# Shaping a minibinder against a bacterial HU protein

Oily side chains readily stick to one another, but a binder has to match their shape while also accommodating the polar groups among them. That is the problem posed by this site on an HU family DNA-binding protein from a Bacteroidales bacterium, where phenylalanine, leucine, isoleucine and valine lie close to charged residues. The binder is a 65-residue protein with three helices.

Target sequence: MTNEDFVNTLSQQLNLEPSKTLELLTATVNIINEKINEGARISVDDFGIFDTEKKPEYIFVEQKSQQQFLVPPEITVVFKPDSAFIEKIKEKAR

Starting binder: SDEEKEEIAQIAFKILLKIAEEADEEGKASAKAAAKEIEKDGDLFLRILRGSFEILIDDYLKENQ

Predicted complex (target, then binder):
Amino acid sequence: MTNEDFVNTLSQQLNLEPSKTLELLTATVNIINEKINEGARISVDDFGIFDTEKKPEYIFVEQKSQQQFLVPPEITVVFKPDSAFIEKIKEKAR
Amino acid sequence: SDEEKEEIAQIAFKILLKIAEEADEEGKASAKAAAKEIEKDGDLFLRILRGSFEILIDDYLKENQ
Repeated sequence: MTNEDFVNTLSQQLNLEPSKTLELLTATVNIINEKINEGARISVDDFGIFDTEKKPEYIFVEQKSQQQFLVPPEITVVFKPDSAFIEKIKEKAR
Repeated sequence: SDEEKEEIAQIAFKILLKIAEEADEEGKASAKAAAKEIEKDGDLFLRILRGSFEILIDDYLKENQ
């Protein structure tokens, strides 16, 4: 499925113009990223939780050169689906 | 299994992030006004999220069956 196909399908479900749908989608993702970067957790009832995962720094040793690289700490956004959301997937999977 | 369905949800989220990132400079420029609209209306936020994941999960399951 192409990005265009996705946006068109979503816009029909929301009864919005595709350009408006894309604006809202982009804003939604940006809000999630901004809240997570501020250390917040986003809990969505019957859907799931958007949270952070902090990956600690470590040293990587490249086998070929024997060089040591410091990989800095990283914070990533993770989605943890709720049981209600998982039940919805079960209905679709038959 | 429940673990498999959790993995599918993670995949859908990653696809959604990619779509939003690739959306464009035009969509990103207009996103500020849309963000204020979403912050005022929590139902809109939920509808977009649920609709998006549902479409992406349906597409993934269809292609992998």

All structures and changes in binding described here come from computation, not experiment. Each step mutates the binder and is compared with the current lead, the best design up to that point.

## Helix 3 and its neighbours

What does Leu56Met do in helix 3? Predicted binding is reduced. Both side chains rest against the target's Phe6, so methionine finds no new partner, while binder Phe53 loses touch with target Phe50. A branched leucine may hold this patch more firmly than a flexible methionine.

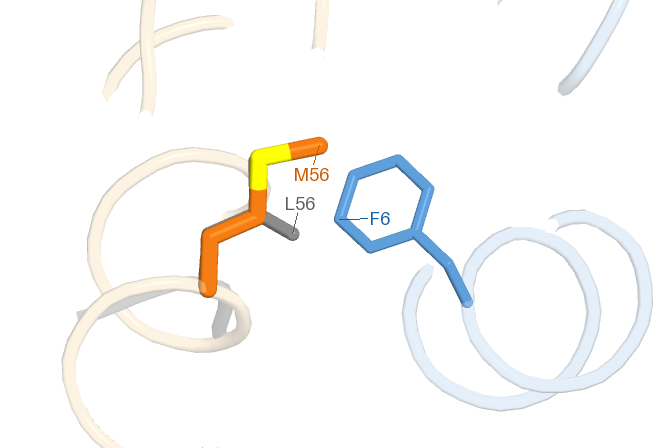
Leu56Met beside target Phe6, with the old side chain in gray, the new one in orange and target residues in blue. In every panel, a dashed line is a polar contact in that particular model; a bond that most other predictions lack is treated as absent in the text.

How does Ser52Gly fare in the same helix? It underperforms in silico. Serine sits against the target's Phe6, whereas glycine only grazes Phe6 and Leu10. Removing the side chain probably leaves a small gap, and glycine also tends to destabilize helices.

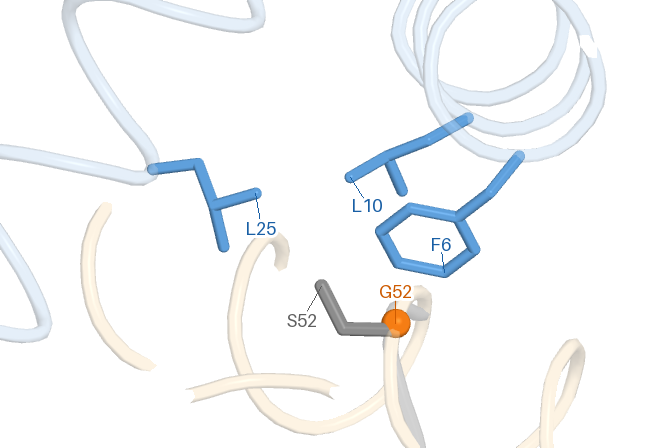
Ser52Gly with target Phe6, Leu10 and Leu25.

What happens with Lys5Leu, near the start of helix 1? Predicted binding is essentially unchanged, and lysine stays. Lysine lies along the target's Ile86, Ile89 and Lys90, and leucine keeps Ile86 and Lys90. The hydrocarbon stem of lysine may already supply what leucine offers, and its charge seems dispensable.

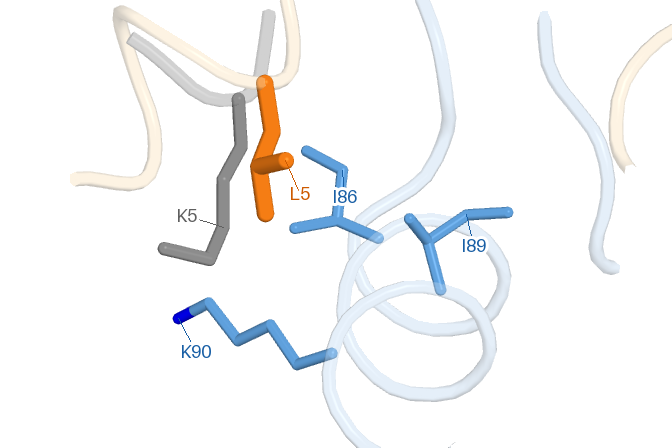
Lys5Leu with target Ile86, Ile89 and Lys90.

What comes of combining Ala9Asp in helix 1 with Ala35Gly and Glu37Asn in helix 2? The design underperforms badly in silico, and no reliable bound arrangement emerges. In the current lead, Ala9 nestles against the target's Phe79, Pro81 and Phe85, Ala35 touches its Ile31, and Glu37 forms a salt bridge with its Lys20. Burying a charge, loosening a helix and removing an ion pair could each be costly, but their shares cannot be separated.

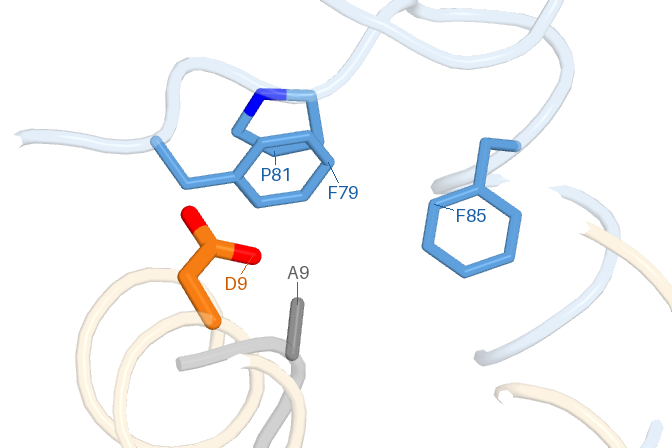
Ala9Asp with target Phe79, Pro81 and Phe85.

How does the design respond to Phe53Trp in helix 3? It is predicted to bind more weakly. Tryptophan meets the same aromatic cluster as phenylalanine: the target's Phe47, Phe50, Phe79 and Phe85. Nearby, binder Glu54 loses its salt bridge to target Lys88. The larger ring system may displace its neighbours in a pocket that was already well filled.

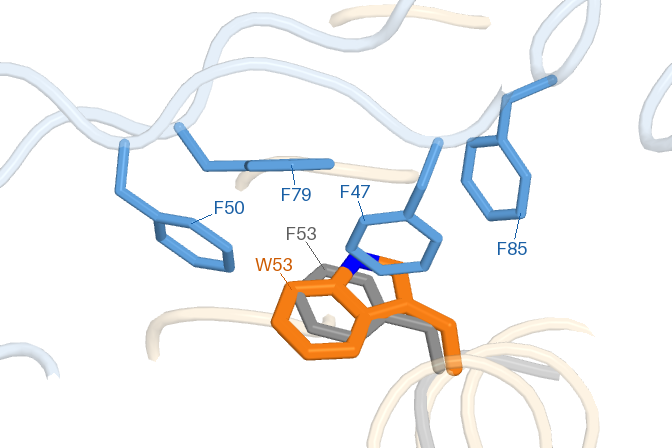
Phe53Trp among target Phe47, Phe50, Phe79 and Phe85.

## The middle of helix 1, the loop and helix 2

What is the effect of Leu17Trp in helix 1? Predicted binding is improved, and this design becomes the current lead. Leucine hardly reaches the target's Val29. Tryptophan lies against Val29, Ile32, Asn33 and Phe50, and forms a hydrogen bond with Asn33. It appears to fill unused space, with a broad face for the nonpolar residues and a ring NH suited to a polar neighbour.

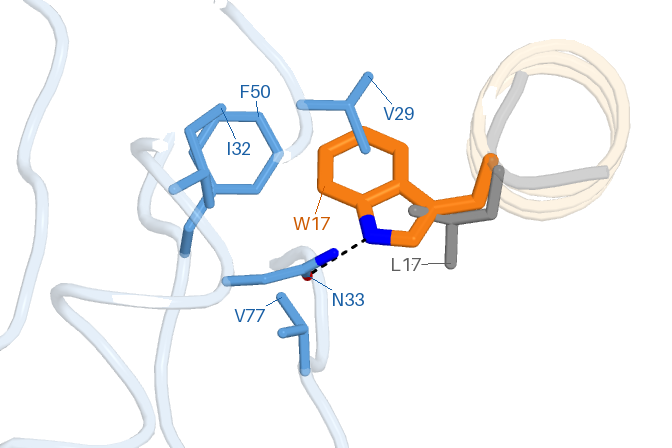
Leu17Trp with target Val29, Ile32, Asn33, Phe50 and Val77.

Where do Ala29Ser in the loop, Glu37Asp in helix 2 and Leu49Phe in helix 3 take the design? Together they are predicted to be very harmful, so none is kept. Serine gives up alanine's contact with the target's Glu23, while aspartate preserves the salt bridge to its Lys20. Phenylalanine retains target Phe47 and Phe50 and adds Thr28 and Ile32. Crowding by the new ring is conceivable, but the contacts do not account for so large a decline.

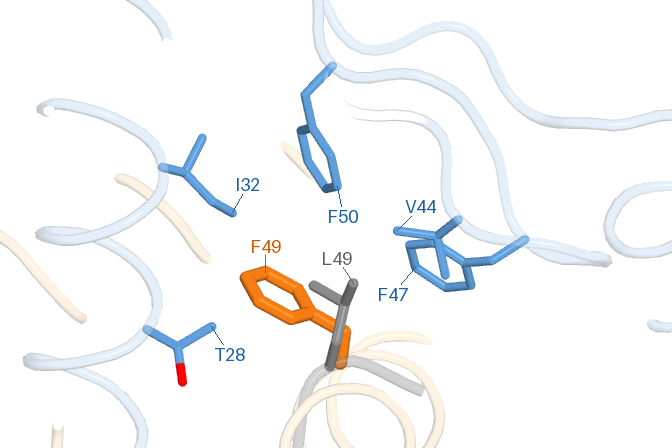
Leu49Phe with target Thr28, Ile32, Val44, Phe47 and Phe50.

And Ala34Leu and Ala35Pro in helix 2, along with Ile57Leu in helix 3? Predicted binding is sharply reduced, and the model cannot place the binder with confidence. Beforehand, Ala34 sits against the target's Glu23 and Leu24, Ala35 skims its Ala27 and Ile31, and Ile57 meets its Phe85 and Ile89. Proline is a natural suspect because it interrupts a helix's backbone hydrogen bonds, although either leucine might also fit poorly.

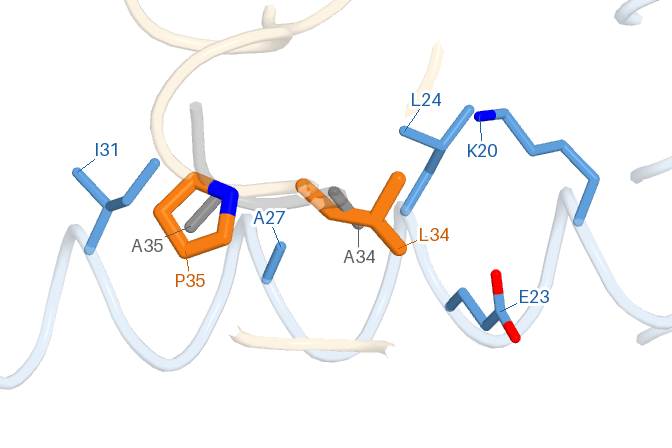
Ala34Leu and Ala35Pro with target Lys20, Glu23, Leu24, Ala27 and Ile31.

## Along helices 1 and 3

What does Lys5Tyr bring to helix 1? It outperforms the current lead by a wide margin in silico and takes its place. Tyrosine keeps the contacts with the target's Ile89 and Lys90, while target Ile86 now meets binder Asp2 instead. The contacts alone do not explain the gain. Since leucine made little difference here, a flat ring may suit this surface in a way that hydrophobicity alone does not.

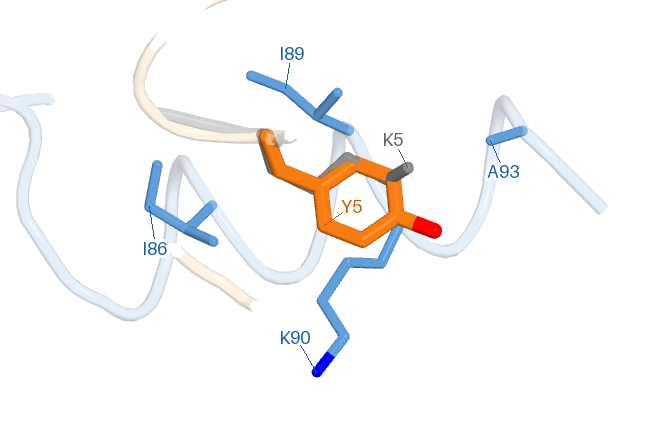
Lys5Tyr with target Ile86, Ile89, Lys90 and Ala93.

How do Ile8Ser and Leu16Ile in helix 1 fare alongside Asp59Glu in helix 3? The combination is predicted to bind more weakly. Serine lets go of the target's Ile89, and isoleucine at position 16 keeps target Leu25 but loses Phe6. Glutamate still touches target Met1, without aspartate's hydrogen bond to its backbone. Each mutation gives something up, so the cost may be shared.

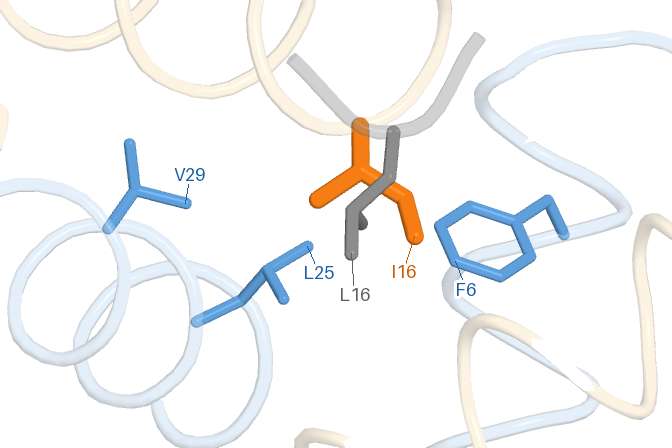
Leu16Ile with target Phe6, Leu25 and Val29.

What follows from Ile48Trp in helix 3? The mutation is predicted to be very harmful. Isoleucine fits against the target's Leu24, Leu25 and Thr28, and tryptophan keeps these while extending to Leu10 and Leu14. Elsewhere, binder Ala9 leaves target Phe85 and binder Glu37 leaves target Leu24. Extra bulk in an occupied groove probably shifts the fit, so touching more residues need not mean fitting better.

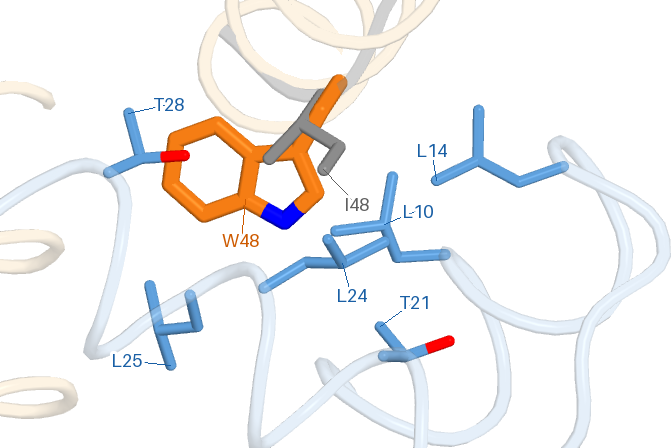
Ile48Trp with target Leu10, Leu14, Thr21, Leu24, Leu25 and Thr28.

What about Ile19Val and Ala20Val in helix 1, with Ala31Gly in the loop? This design is predicted to bind more tightly, and all three mutations pass into the current lead. Val19 keeps isoleucine's contacts with the target's Asn3 and Phe6. Val20 reaches target Leu25 and Thr26 as well as Val29, which alanine already touched. Gly31 loses only a glancing contact with target Ala27. Fuller packing at position 20 is a plausible explanation, though that mutation is not tested alone.

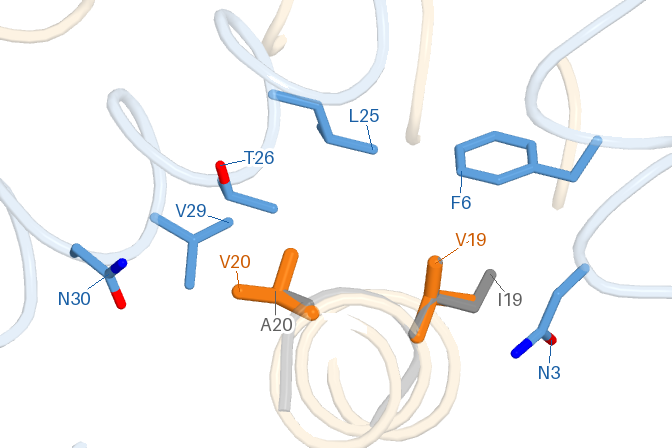
Ile19Val and Ala20Val with target Asn3, Phe6, Leu25, Thr26, Val29 and Asn30.

## Helix 2 and the flanking helices

How does Ile38Leu play out in helix 2? It underperforms in silico. Isoleucine spans the target's Leu24 and Ile31, whereas leucine keeps Ile31 and trades Leu24 for Ala27 and Thr28. Binder Glu37 also loses its contact with target Leu24. The two isomers differ in where they branch, and isoleucine's shape may be better for covering that target leucine.

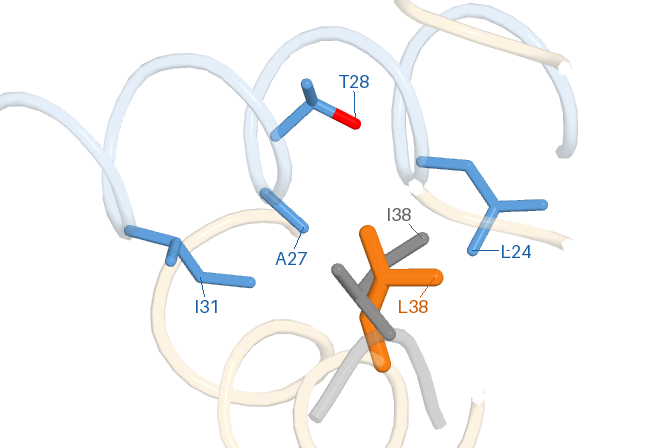
Ile38Leu with target Leu24, Ala27, Thr28 and Ile31.

What results from Gln10Phe and Phe13Tyr in helix 1, plus Ser52Met in helix 3? Predicted binding is greatly reduced. Phenylalanine at position 10 cannot make glutamine's hydrogen bond to the backbone of target Phe79, and only brushes that strand. Tyr13 keeps target Phe50 and Val77 but loses Val78 and Phe79. Met52 reaches beyond target Phe6 to Leu10 and Leu25. A looser hold on the strand may be responsible, as may crowding at position 52.

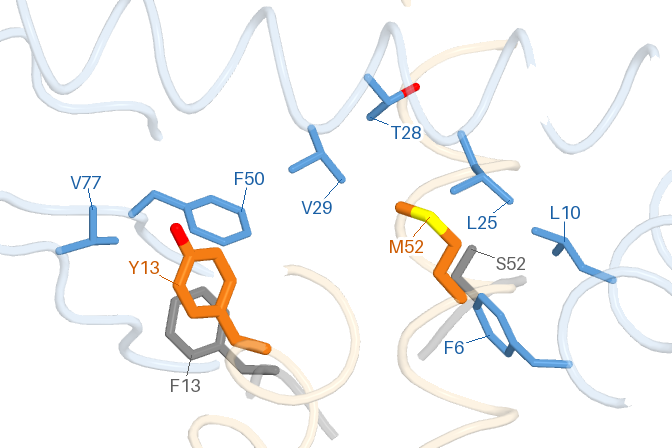
Ser52Met and Phe13Tyr with target Phe6, Leu10, Leu25, Thr28, Val29, Phe50 and Val77.

What do Trp17Leu and Val20Ala in helix 1 do together with Gly51Ala in helix 3? The trio is predicted to be harmful. Leucine gives up the hydrogen bond to the target's Asn33 and the packing against its Ile32 and Phe50, and Ala20 no longer reaches target Leu25. Position 51 stays at the fringe of target Leu10 and Gln13 either way. The result agrees with the earlier preference for tryptophan at 17, without isolating any one mutation.

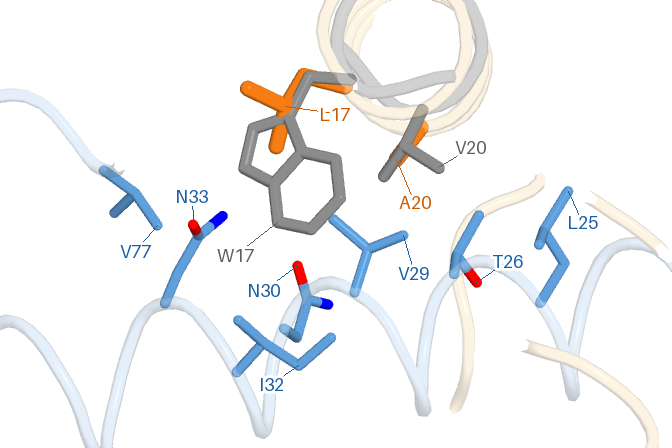
Trp17Leu and Val20Ala with target Leu25, Thr26, Val29, Asn30, Ile32, Asn33 and Val77.

How does Leu61Met fare near the end of helix 3? The design is predicted to bind much more weakly. Leucine rests on the target's Lys92 and Ala93, and methionine keeps only Ala93. Binder Ile8 also loses target Ile89, and binder Phe53 loses target Phe50. Leucine may brace this end of the interface, with effects beyond its own contacts.

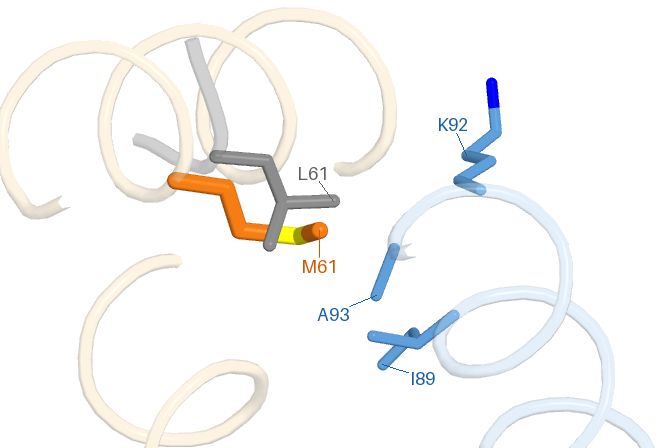
Leu61Met with target Ile89, Lys92 and Ala93.

What difference does Tyr5Leu make in helix 1? Predicted binding is strongly reduced, so tyrosine stays. Leucine touches the target's Ile89 and Lys90, as tyrosine does, and adds Ile86. However, binder Ile8 loses target Ile89 and binder Ala9 loses target Phe85. The ring may help seat this stretch of helix, which fits its advantage over both lysine and leucine.

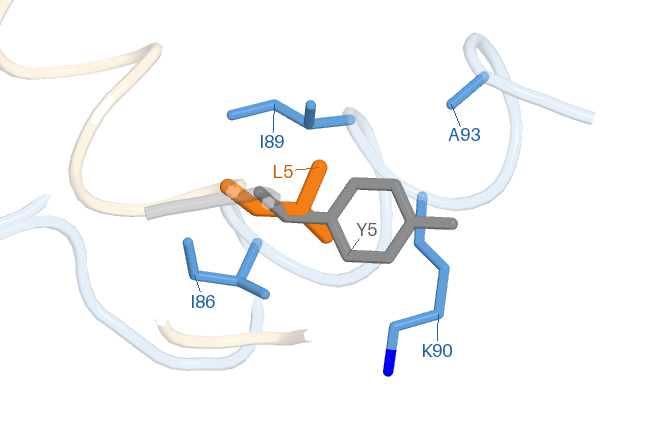
Tyr5Leu with target Ile86, Ile89, Lys90 and Ala93.

## What the target wants from a binder

The best design overall carries Lys5Tyr, Leu17Trp, Ile19Val, Ala20Val and Ala31Gly. It is predicted to bind far more tightly than the starting binder, with a confidently modelled interface.

Final binder: SDEEYEEIAQIAFKILWKVVEEADEEGKASGKAAAKEIEKDGDLFLRILRGSFEILIDDYLKENQ

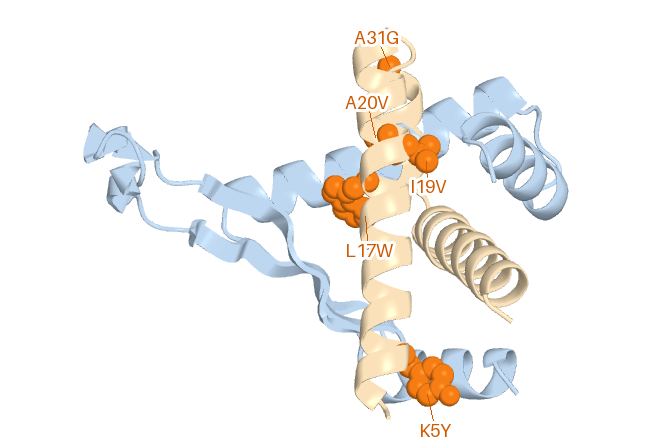
The whole final complex, with the target in pale blue, the binder in pale orange and the side chains that differ from the start as orange spheres.

The predictions favor aromatic side chains at two places on binder helix 1: tyrosine at 5, against target Ile89 and Lys90, and tryptophan at 17, against target Val29, Ile32 and Phe50 and hydrogen-bonded to Asn33. In the core they favor keeping the existing shapes, with binder Phe53 in the target's phenylalanine cluster, Ile38 and Ile48 over target Leu24, and Ser52 and Leu56 against target Phe6. Binder Leu61 is preferred beside target Lys92 and Ala93.

Support is less direct where mutations came in groups. There the predictions lean toward small Ala9, hydrophobic Ile8, Phe13, Leu16 and Val20, and a Gln10 that can hydrogen-bond to the target's strand.

They disfavor tryptophan at the already packed positions 48 and 53, methionine in place of Leu56 or Leu61, and glycine at 52. More tentatively, they argue against a buried charge at 9 and helix-breaking residues at 35.